# Recognition of ClpS by a series of antibody Fv variants

The target is ClpS from the PVC group of bacteria, an adapter protein that delivers substrates to the ATP-dependent Clp protease. Its site is a largely helical surface with adjoining loops, where acidic side chains lie among methionines and aromatic rings.

Target sequence: MAVVATEQQIAQDPAQTKLRPAKLWHVILLDDDDHTYDYVIEMLMELFAHSMETAFKMAQEVDNDGRVIVDTTTLERAELKRDQIHAYGRDWRLERSKGSMSARIEPTP

Starting Fv, heavy and light variable domains: VH: QVQLVQSGAEVKKPGASVKVSCKAFGYTFTDYSIHWVRQAPGQGLEWVGWIFRGSGAANYAQKFQGRVTMTRDTSISTAYMELSRLRSDDTAVYYCARLGLGYSGFLIWGQGTMVTVSS VL: DIQMTQSPSSVSASVGDRVTIACRASESVSSFLNWYQQRPGKAPQLLIYAADNLESGVPSRFSGSGSGTDFTLTINSLQPEDFATYYCQQYNVPPYTFGGGTKLEIK

Folding the sequences together gives this model.
Amino acid sequence: MAVVATEQQIAQDPAQTKLRPAKLWHVILLDDDDHTYDYVIEMLMELFAHSMETAFKMAQEVDNDGRVIVDTTTLERAELKRDQIHAYGRDWRLERSKGSMSARIEPTP
Amino acid sequence: QVQLVQSGAEVKKPGASVKVSCKAFGYTFTDYSIHWVRQAPGQGLEWVGWIFRGSGAANYAQKFQGRVTMTRDTSISTAYMELSRLRSDDTAVYYCARLGLGYSGFLIWGQGTMVTVSS
Amino acid sequence: DIQMTQSPSSVSASVGDRVTIACRASESVSSFLNWYQQRPGKAPQLLIYAADNLESGVPSRFSGSGSGTDFTLTINSLQPEDFATYYCQQYNVPPYTFGGGTKLEIK
């Protein structure tokens, strides 16, 4: 069954059991000082299939703004991606790095 | 001292499979992804795919999807590329390669493995 | 897939010449383009990464330029050891495709 309701389902009588379009969720990467640009770029390309250009821009944004939206998707996929970020591991390039970066998910407005 | 050492040359018949190994020395194997590139005799370079350092998942060029499998054994610092249903136009030197620092292109290459497919 | 077109496919030149090799991408790769040198019987060697950054140990007579879709490798004052085949490669979007190569031959 698709998460997203079709136009037909939306046009039906709005009884309390009618499907609605699925709400999308942002996956948000949070900045820290324990990970390099290289780490962020590699992770975003591996986990989200971003181009190098997109991953580099996202790394700049998280560095500059403290946070960046790295994906917008269904709740279940957003939870999976957040968990994948949390499991990605330390940045071997930095001795002070002890674990993964932090991420969270937020519903779209 | 950083190097990638590949398995020896292979001769195969059409329809068979081949598995090429690539053993890493001089660095922590799981810190870098491994890429595979091939070169048919007298021809150019063709990217085949990569295996990610993090998850160990692989991504393949669409031309090879369904025929190539990339795996690794982290306990012996070795990556593998297996190509099945071989055809004569799969005859090539197969290279493994690793990026340099700063995501700066393929700095470290294996010596190459010649795979010959002939009837 | 992003197609990479190199020109010329071969070039004959003399020691001391300036040689330029062009590489065109079918869509923008930003600055994410590498150049490799391959001598006969050897694995490729990285010359230039990110369009215009010389890899450590590469002679300064090599330079790269360009962004987006159009890129150039230049060899100033060609030396005998520069006789090889040269490849561009985009690394913006998988598959990380290579150009068809340019064979540089000494006249």
């Amino acid at each position: 069954m698709a998460v997203v309701a079709t136009e037909q389902q939306i046009a039906q009588d709005p009884a309390q059991t009618k499907l609605r379009p699925a709400k999308l969720w942002h996956v948000i990467l949070l900045d820290d000082d324990d990970h390099t640009y290289d780490y962020v770029i590699e992770m975003l390309m591996e986990l989200f299939a971003h181009s190098m250009e997109t991953a580099f821009k996202m790394a700049q944004e998280v560095d500059n703004d403290g946070r960046v939206i790295v994906d917008t998707t269904t709740l279940e996929r957003a939870e999976l991606k957040r968990d994948q970020i949390h499991a990605y591991g330390r940045d071997w390039r930095l001795e002070r790095s002890k674990g993964s970066m932090s991420a969270r998910i937020e519903p779209t407005p | 001292q950083v190097q990638l050492v590949q398995s020896g040359a292979e001769v195969k018949k059409p329809g068979a499979s081949v598995k090429v190994s690539c053993k890493a020395f001089g660095y922590t194997f799981t810190d870098y992804s491994i890429h595979w590139v091939r070169q048919a005799p007298g021809q150019g370079l063709e990217w085949v795919g990569w295996i990610f350092r993090g998850s160990g998942a692989a991504n393949y060029a669409q031309k090879f999807q369904g025929r190539v499998t990339m795996t690794r054994d982290t306990s012996i610092s070795t990556a593998y590329m297996e190509l099945s249903r071989l055809r004569s136009d799969d005859t090539a030197v197969y290279y493994c390669a690793r990026l340099g620092l700063g995501y700066s292109g393929f700095l470290i290459w294996g010596q190459g493995t010649m795979v010959t497919v002939s009837s | 897939d992003i197609q990479m077109t190199q020109s010329p496919s071969s070039v004959s030149a003399s020691v001391g010449d300036r040689v330029t090799i062009a590489c065109r991408a079918s869509e923008s790769v930003s600055s994410f383009l590498n150049w490799y040198q391959q001598r006969p019987g050897k694995a490729p060697q990285l010359l230039i990464y990110a369009a215009d950054n010389l890899e450590s140990g590469v002679p300064s007579r090599f330079s790269g330029s360009g962004s987006g879709t159009d890129f150039t490798l230049t060899i100033n004052s060609l030396q005998p050891e520069d006789f090889a085949t040269y490849y561009c490669q985009q690394y913006n979007v998988p598959p990380y495709t290579f150009g068809g190569g340019t064979k540089l031959e000494i006249k």

The structures and binding effects described here are computed, not observed. Numbering is sequential along each chain and follows no antibody convention.

In the starting model, heavy Asp31 and Tyr32 rest on target Trp92. Heavy CDR-H2 meets target Glu42 and Glu46, while heavy Tyr103 and the light chain converge on target Met52. Each mutant is built on and compared with the best design so far, called the template.

## Heavy p.Gly54Asp

In the prediction, heavy p.Gly54Asp appears to impair binding to the target. Heavy Gly54, in CDR-H2, hydrogen bonds through its backbone to target Glu46. The mutant cannot be placed reliably, so its contacts are unknown, but aspartate plausibly crowds the loop and brings negative charge toward the glutamate. The starting design remains the template.

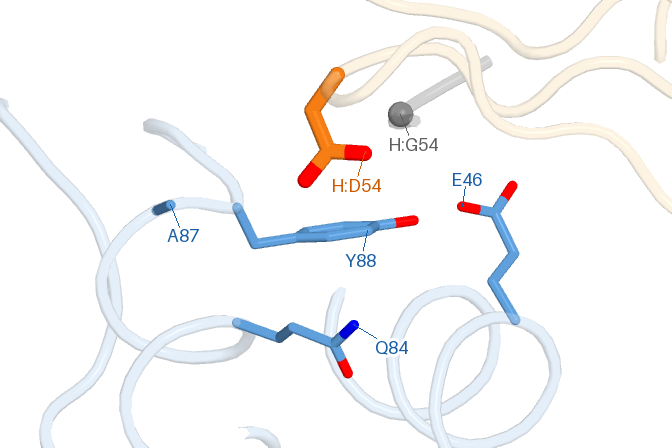
Heavy p.Gly54Asp, with the old residue in gray, the new side chain in orange, and target Glu46, Gln84, Ala87 and Tyr88 in blue. Dashes in these pictures mark polar contacts in a single prediction; some don't hold up in repeat predictions, and the text doesn't count them.

## Light p.Ser30Tyr and p.Asn92Ser

Given light p.Ser30Tyr and p.Asn92Ser, the mutant is expected to fall far short of the template in binding. Light Ser30, in CDR-L1, lies against target Glu53, and light Asn92, in CDR-L3, hydrogen bonds to the backbone of target Met52 and Glu53. A bulky tyrosine may not fit, or a shorter serine may not reach, but no dependable structure separates these possibilities. Neither change is kept.

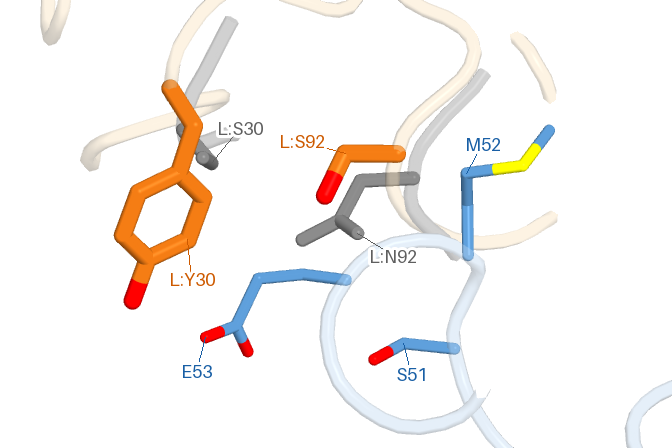
Light p.Asn92Ser and p.Ser30Tyr beside target Ser51, Met52 and Glu53.

## Heavy p.Asp31Leu and p.Gly54Tyr

If the binder is given heavy p.Asp31Leu and p.Gly54Tyr, it is predicted to bind worse. Heavy Asp31, in CDR-H1, meets target Trp92 through packing and a backbone hydrogen bond, while heavy Gly54 adjoins target Glu46. The mutant's placement is uncertain. A ring may be hard to accommodate in place of glycine, though either change could be responsible, and both are dropped.

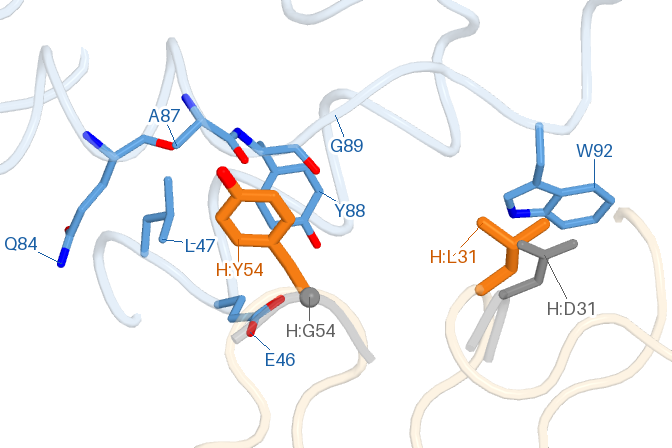
Heavy p.Gly54Tyr and p.Asp31Leu laid onto the earlier pose, near target Glu46, Tyr88 and Trp92.

## Heavy p.Asp31His

The binder bearing heavy p.Asp31His is predicted to engage the target more tightly than the template does. Histidine preserves the packing against target Trp92, although the backbone hydrogen bond is absent from this model. An imidazole ring probably suits the indole better than a carboxylate does, and it removes a negative charge near an acidic site. This mutant becomes the template.

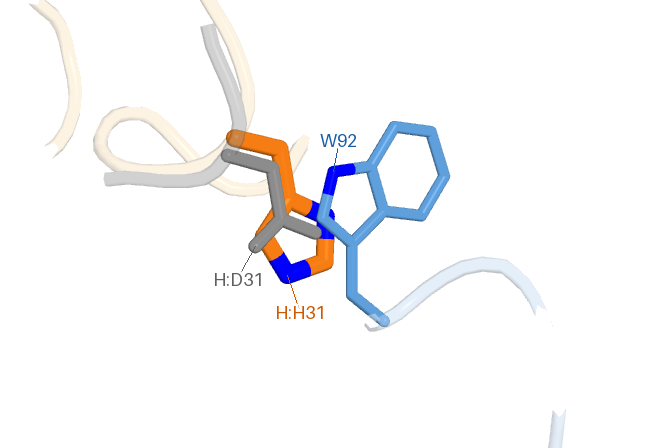
Heavy p.Asp31His beside target Trp92.

## Heavy p.His31Asp and p.Tyr103Leu

With heavy p.His31Asp and p.Tyr103Leu, the binder is computed to hold the target far less firmly. The first change undoes the histidine pairing with target Trp92. The second removes a CDR-H3 tyrosine that hydrogen bonds to target Glu42 and lies against both that residue and target Met52. The reversion likely contributes, but with two changes and no trustworthy structure, the leucine's share is unknown. The template stands.

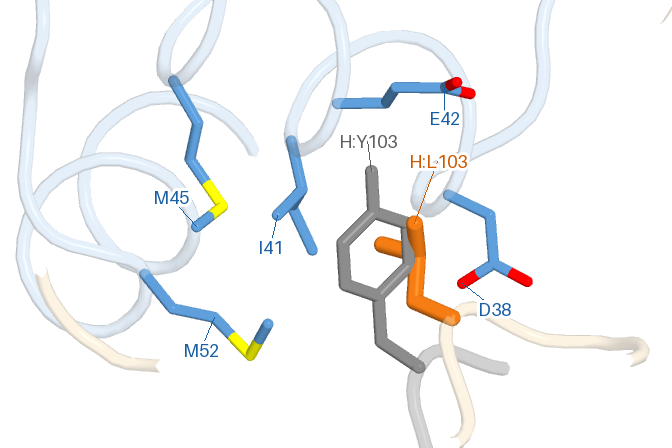
Heavy p.Tyr103Leu among target Asp38, Ile41, Glu42, Met45 and Met52.

## Heavy p.Tyr32Val

Once heavy p.Tyr32Val is introduced, the Fv is expected to become a much weaker binder. Heavy Tyr32 shares target Trp92 with its CDR-H1 neighbor. The mutant's contacts cannot be assigned, but a short, branched valine presumably lacks the reach and broad face of the ring. Tyrosine stays.

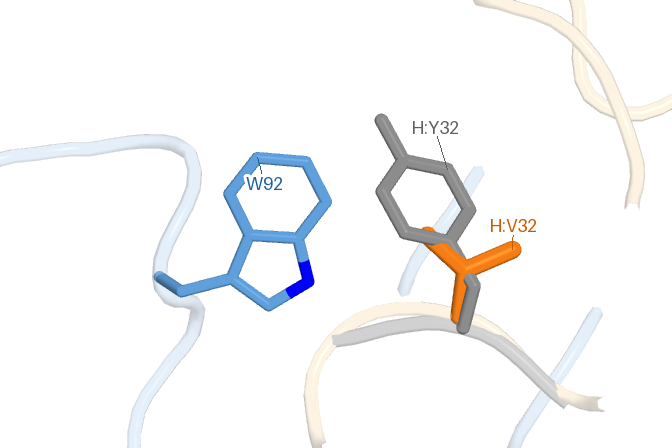
Heavy p.Tyr32Val laid onto the earlier pose, with target Trp92.

## Heavy p.Phe52Arg

Heavy p.Phe52Arg appears to impair predicted binding severely. Heavy Phe52, in CDR-H2, rests against target Glu46. Arginine looks like a natural partner for glutamate, yet no convincing complex emerges. Glutamate also has nonpolar methylene groups, and covering them with a rigid ring may matter more here than matching the charge. The change is discarded.

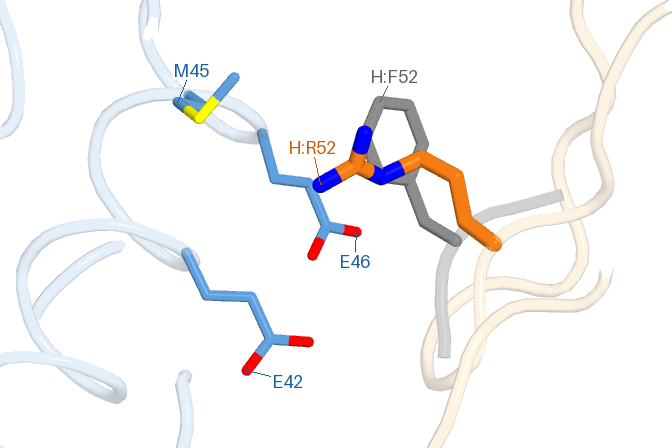
Heavy p.Phe52Arg near target Glu42, Met45 and Glu46.

## Light p.Phe32Arg

Given light p.Phe32Arg, the mutant is expected to bind far less well than the template. Light Phe32, in CDR-L1, spans target Met52 and Glu53. Where the arginine would sit is unresolved. Aromatic rings pair well with methionine's polarizable thioether, and a flexible, charged chain is probably a poor substitute even with glutamate nearby. Phenylalanine is retained.

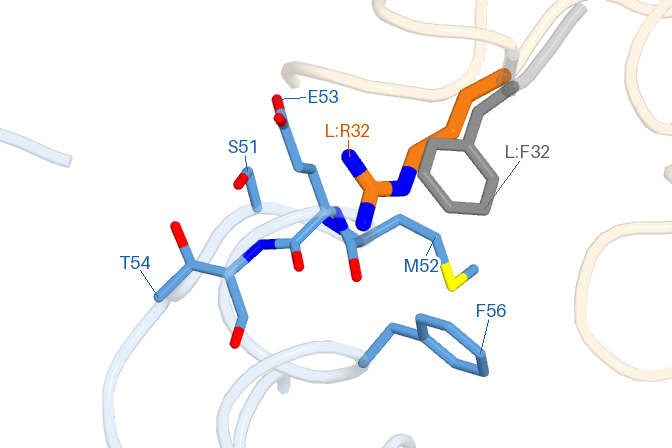
Light p.Phe32Arg laid onto the earlier pose, near target Met52, Glu53 and Phe56.

## Heavy p.Gly102His and light p.Tyr96Ile

If the binder receives heavy p.Gly102His and light p.Tyr96Ile, it is predicted to bind much worse. Heavy Gly102, in CDR-H3, only grazes target Asp38, as light Tyr96, in CDR-L3, does target Met45. Such slight contacts do not explain the loss, and the mutant has no reliable model. Either residue might support the shape of its loop. Neither change is carried forward.

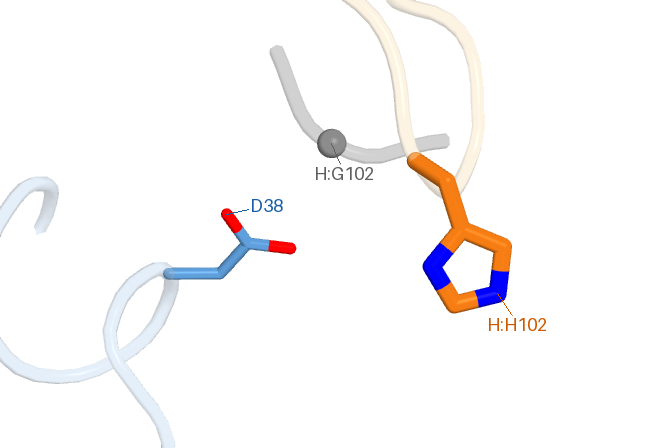
Heavy p.Gly102His laid onto the earlier pose, with target Asp38.

## Heavy p.Phe52Asn and light p.Phe32Tyr

The binder bearing heavy p.Phe52Asn and light p.Phe32Tyr is computed to engage the target far less tightly than the template does. The contacts do not show why: heavy Asn52 still touches target Glu46 and adds a hydrogen bond to it, while light Tyr32 still covers target Met52 and Glu53. Both changes introduce polar groups, whose removal from water may cost more than the new bond repays. Both are set aside.

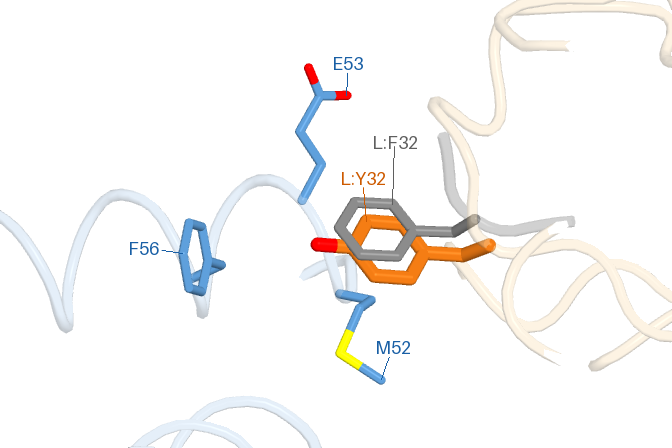
Light p.Phe32Tyr beside target Met52, Glu53 and Phe56.

## Heavy p.Ser55Lys and light p.Asn92His

With heavy p.Ser55Lys and light p.Asn92His, the binder is predicted to hold the target much less firmly. Heavy Ser55, in CDR-H2, hydrogen bonds to target Glu46, and light Asn92 to the backbone of target Met52 and Glu53. Larger side chains could upset the geometry at either place, though the mutant's arrangement is too uncertain to tell. The template is unchanged.

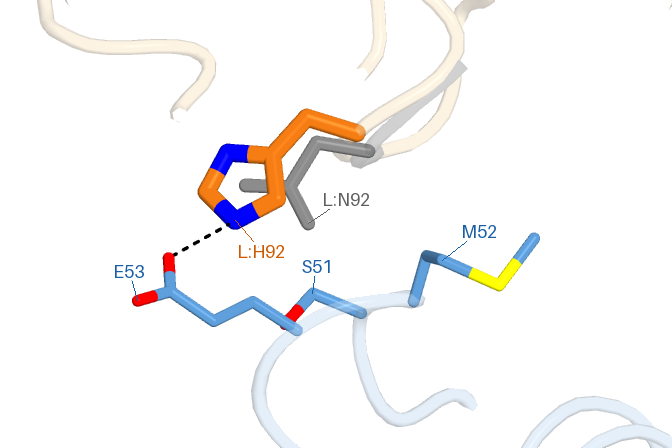
Light p.Asn92His near target Ser51, Met52 and Glu53.

## Light p.Ser30Lys

Once light p.Ser30Lys is introduced, the Fv is expected to become a far weaker binder. Lysine keeps serine's contact with target Glu53 and adds a salt bridge to it, and the backbone of heavy Gly102 gains a hydrogen bond to target Asp38. However, the new charge also lies close to target Lys57. That repulsion, with the cost of ordering a long side chain, may outweigh the gains. Serine stays.

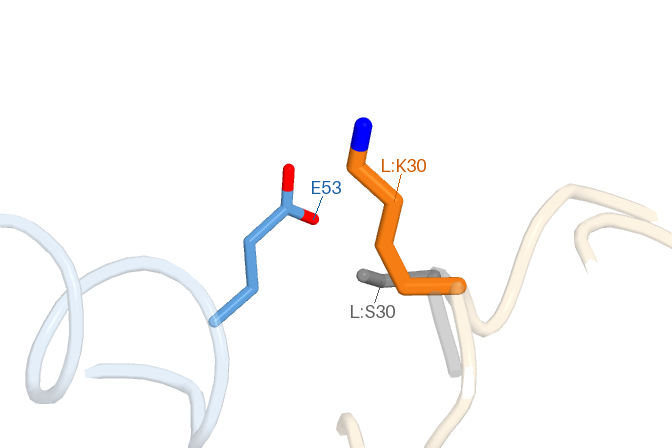
Light p.Ser30Lys beside target Glu53.

## Light p.Pro94Ala

Light p.Pro94Ala appears to improve predicted binding. Neither proline nor alanine at this CDR-L3 position touches the target consistently, so contacts offer no explanation. Releasing proline's backbone constraint may help the loop present light Tyr91 and Asn92. The mutant becomes the template, carrying light Ala94 along with heavy His31.

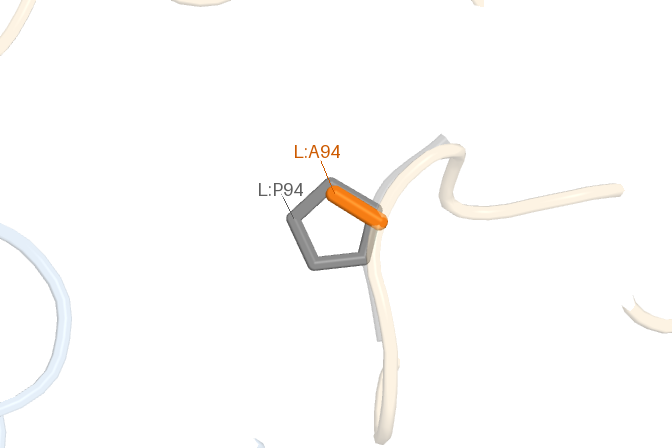
Light p.Pro94Ala, with no target residue close enough to be drawn.

## Heavy p.His31Asp

Given heavy p.His31Asp alone, the mutant is expected to fall short of the template in binding. Both residues lie against target Trp92, so the difference probably comes from the chemistry of that contact, a ring versus a strongly hydrated carboxylate. Histidine is thus preferred with either proline or alanine at light position 94, and it is retained.

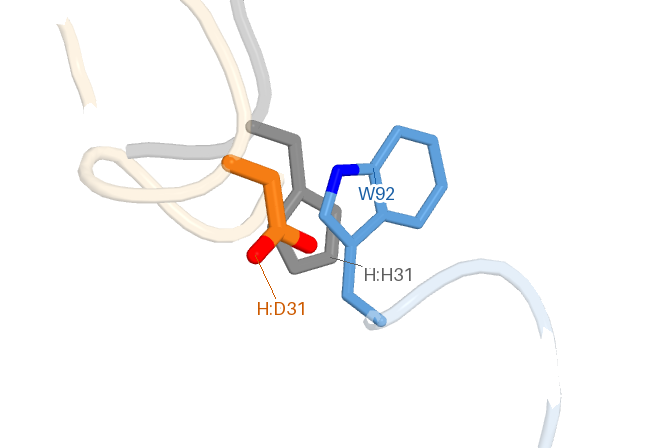
Heavy p.His31Asp beside target Trp92.

## Heavy p.Tyr103Leu and light p.Tyr91Phe

If the binder is given heavy p.Tyr103Leu and light p.Tyr91Phe, it is predicted to bind better. In this template heavy Tyr103 contacts target Ile41 and Met52; leucine keeps both and adds target Asp38. Light Phe91, in CDR-L3, sits against target Met52 as tyrosine does, and heavy His31 gains a backbone hydrogen bond to target Trp92.

Each change removes a hydroxyl near the methionine, plausibly giving it more hydrophobic surroundings, but neither can be credited alone. Leucine is evidently acceptable here, so its earlier poor showing with heavy Asp31 may reflect that background. Both changes enter the template.

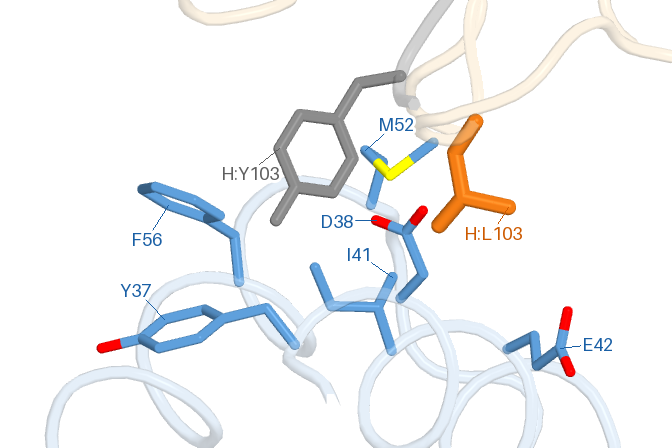
Heavy p.Tyr103Leu among target Tyr37, Asp38, Ile41, Glu42, Met52 and Phe56.

## Light p.Phe91Gly

The binder bearing light p.Phe91Gly is computed to engage the target less tightly than the template does. Phenylalanine presses against target Met52, whereas glycine scarcely reaches it. Removing the ring probably leaves a gap beside the methionine and may loosen CDR-L3. The change is not kept.

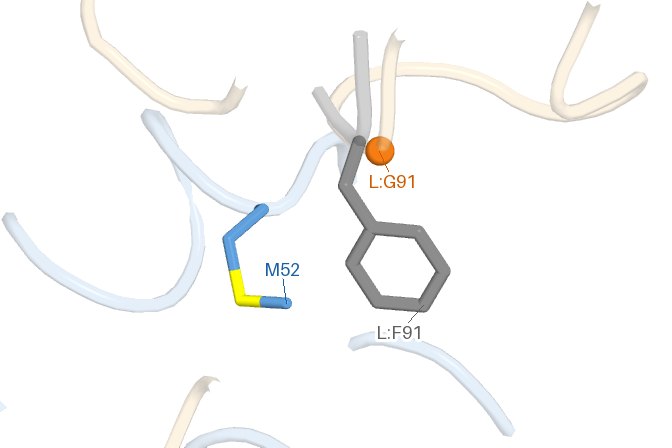
Light p.Phe91Gly beside target Met52.

## Light p.Asn92His

With light p.Asn92His alone, the binder is predicted to hold the target far less firmly. Histidine touches target Ser51 and Glu53, and the backbone-to-backbone hydrogen bond with target Met52 survives. Lost are the bonds from the asparagine side chain to the backbone of target Met52 and Glu53, which suggests that packing cannot replace a well-positioned amide. Asparagine stays.

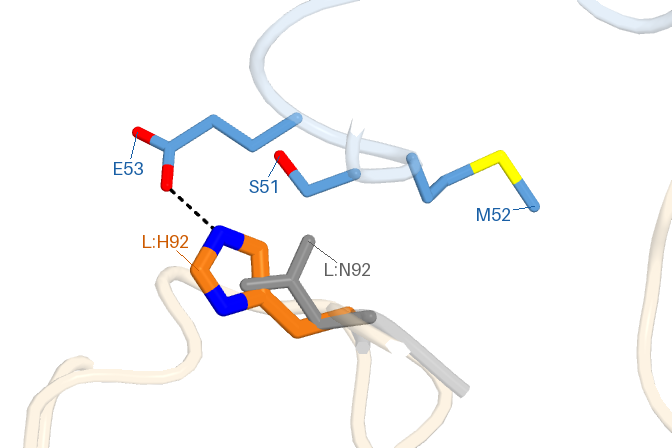
Light p.Asn92His beside target Ser51, Met52 and Glu53.

## The resulting design

The best design overall combines heavy p.Asp31His and p.Tyr103Leu with light p.Tyr91Phe and p.Pro94Ala. It is predicted to bind far better than the starting Fv, and its interface is modelled with confidence.

Final sequence: VH: QVQLVQSGAEVKKPGASVKVSCKAFGYTFTHYSIHWVRQAPGQGLEWVGWIFRGSGAANYAQKFQGRVTMTRDTSISTAYMELSRLRSDDTAVYYCARLGLGLSGFLIWGQGTMVTVSS VL: DIQMTQSPSSVSASVGDRVTIACRASESVSSFLNWYQQRPGKAPQLLIYAADNLESGVPSRFSGSGSGTDFTLTINSLQPEDFATYYCQQFNVAPYTFGGGTKLEIK

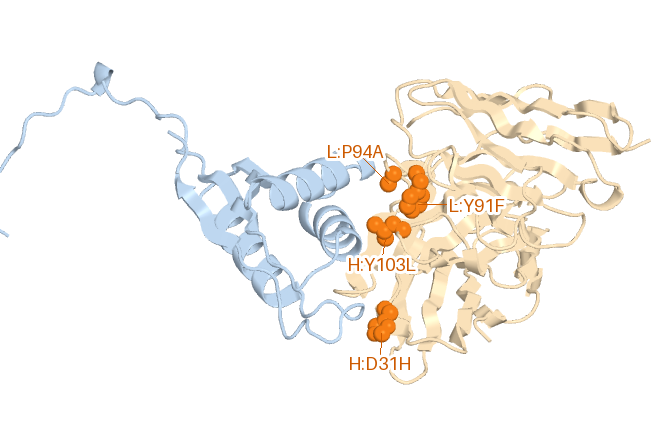
The whole final complex, with the target in pale blue, the binder in pale orange, and side chains that differ from the start as orange spheres.

## What ClpS wants from a binder

Around target Met52, the predictions favor nonpolar side chains: phenylalanine at light positions 32 and 91, together with leucine at heavy 103. They favor asparagine at light 92 to bond with the adjacent target backbone, a small serine at light 30, and alanine over proline at light 94. At target Trp92 they favor rings, heavy His31 and Tyr32.

Along the acidic helix, the preferred model sets heavy Phe52 and Ser55 against target Glu46, keeps glycine at heavy 54, and bonds the backbone of heavy Gly102 to target Asp38. Heavy Arg53 contacts target Tyr88 and forms a salt bridge with target Glu42, although it lies near target Arg93 and no mutant tests its contribution.

The predictions disfavor shrinking the rings at heavy 32 and light 91, and they give no support to enlarging either glycine. They also warn against matching charge alone: every mutant that introduces arginine or lysine beside a target glutamate is predicted to bind far worse, even where a salt bridge forms.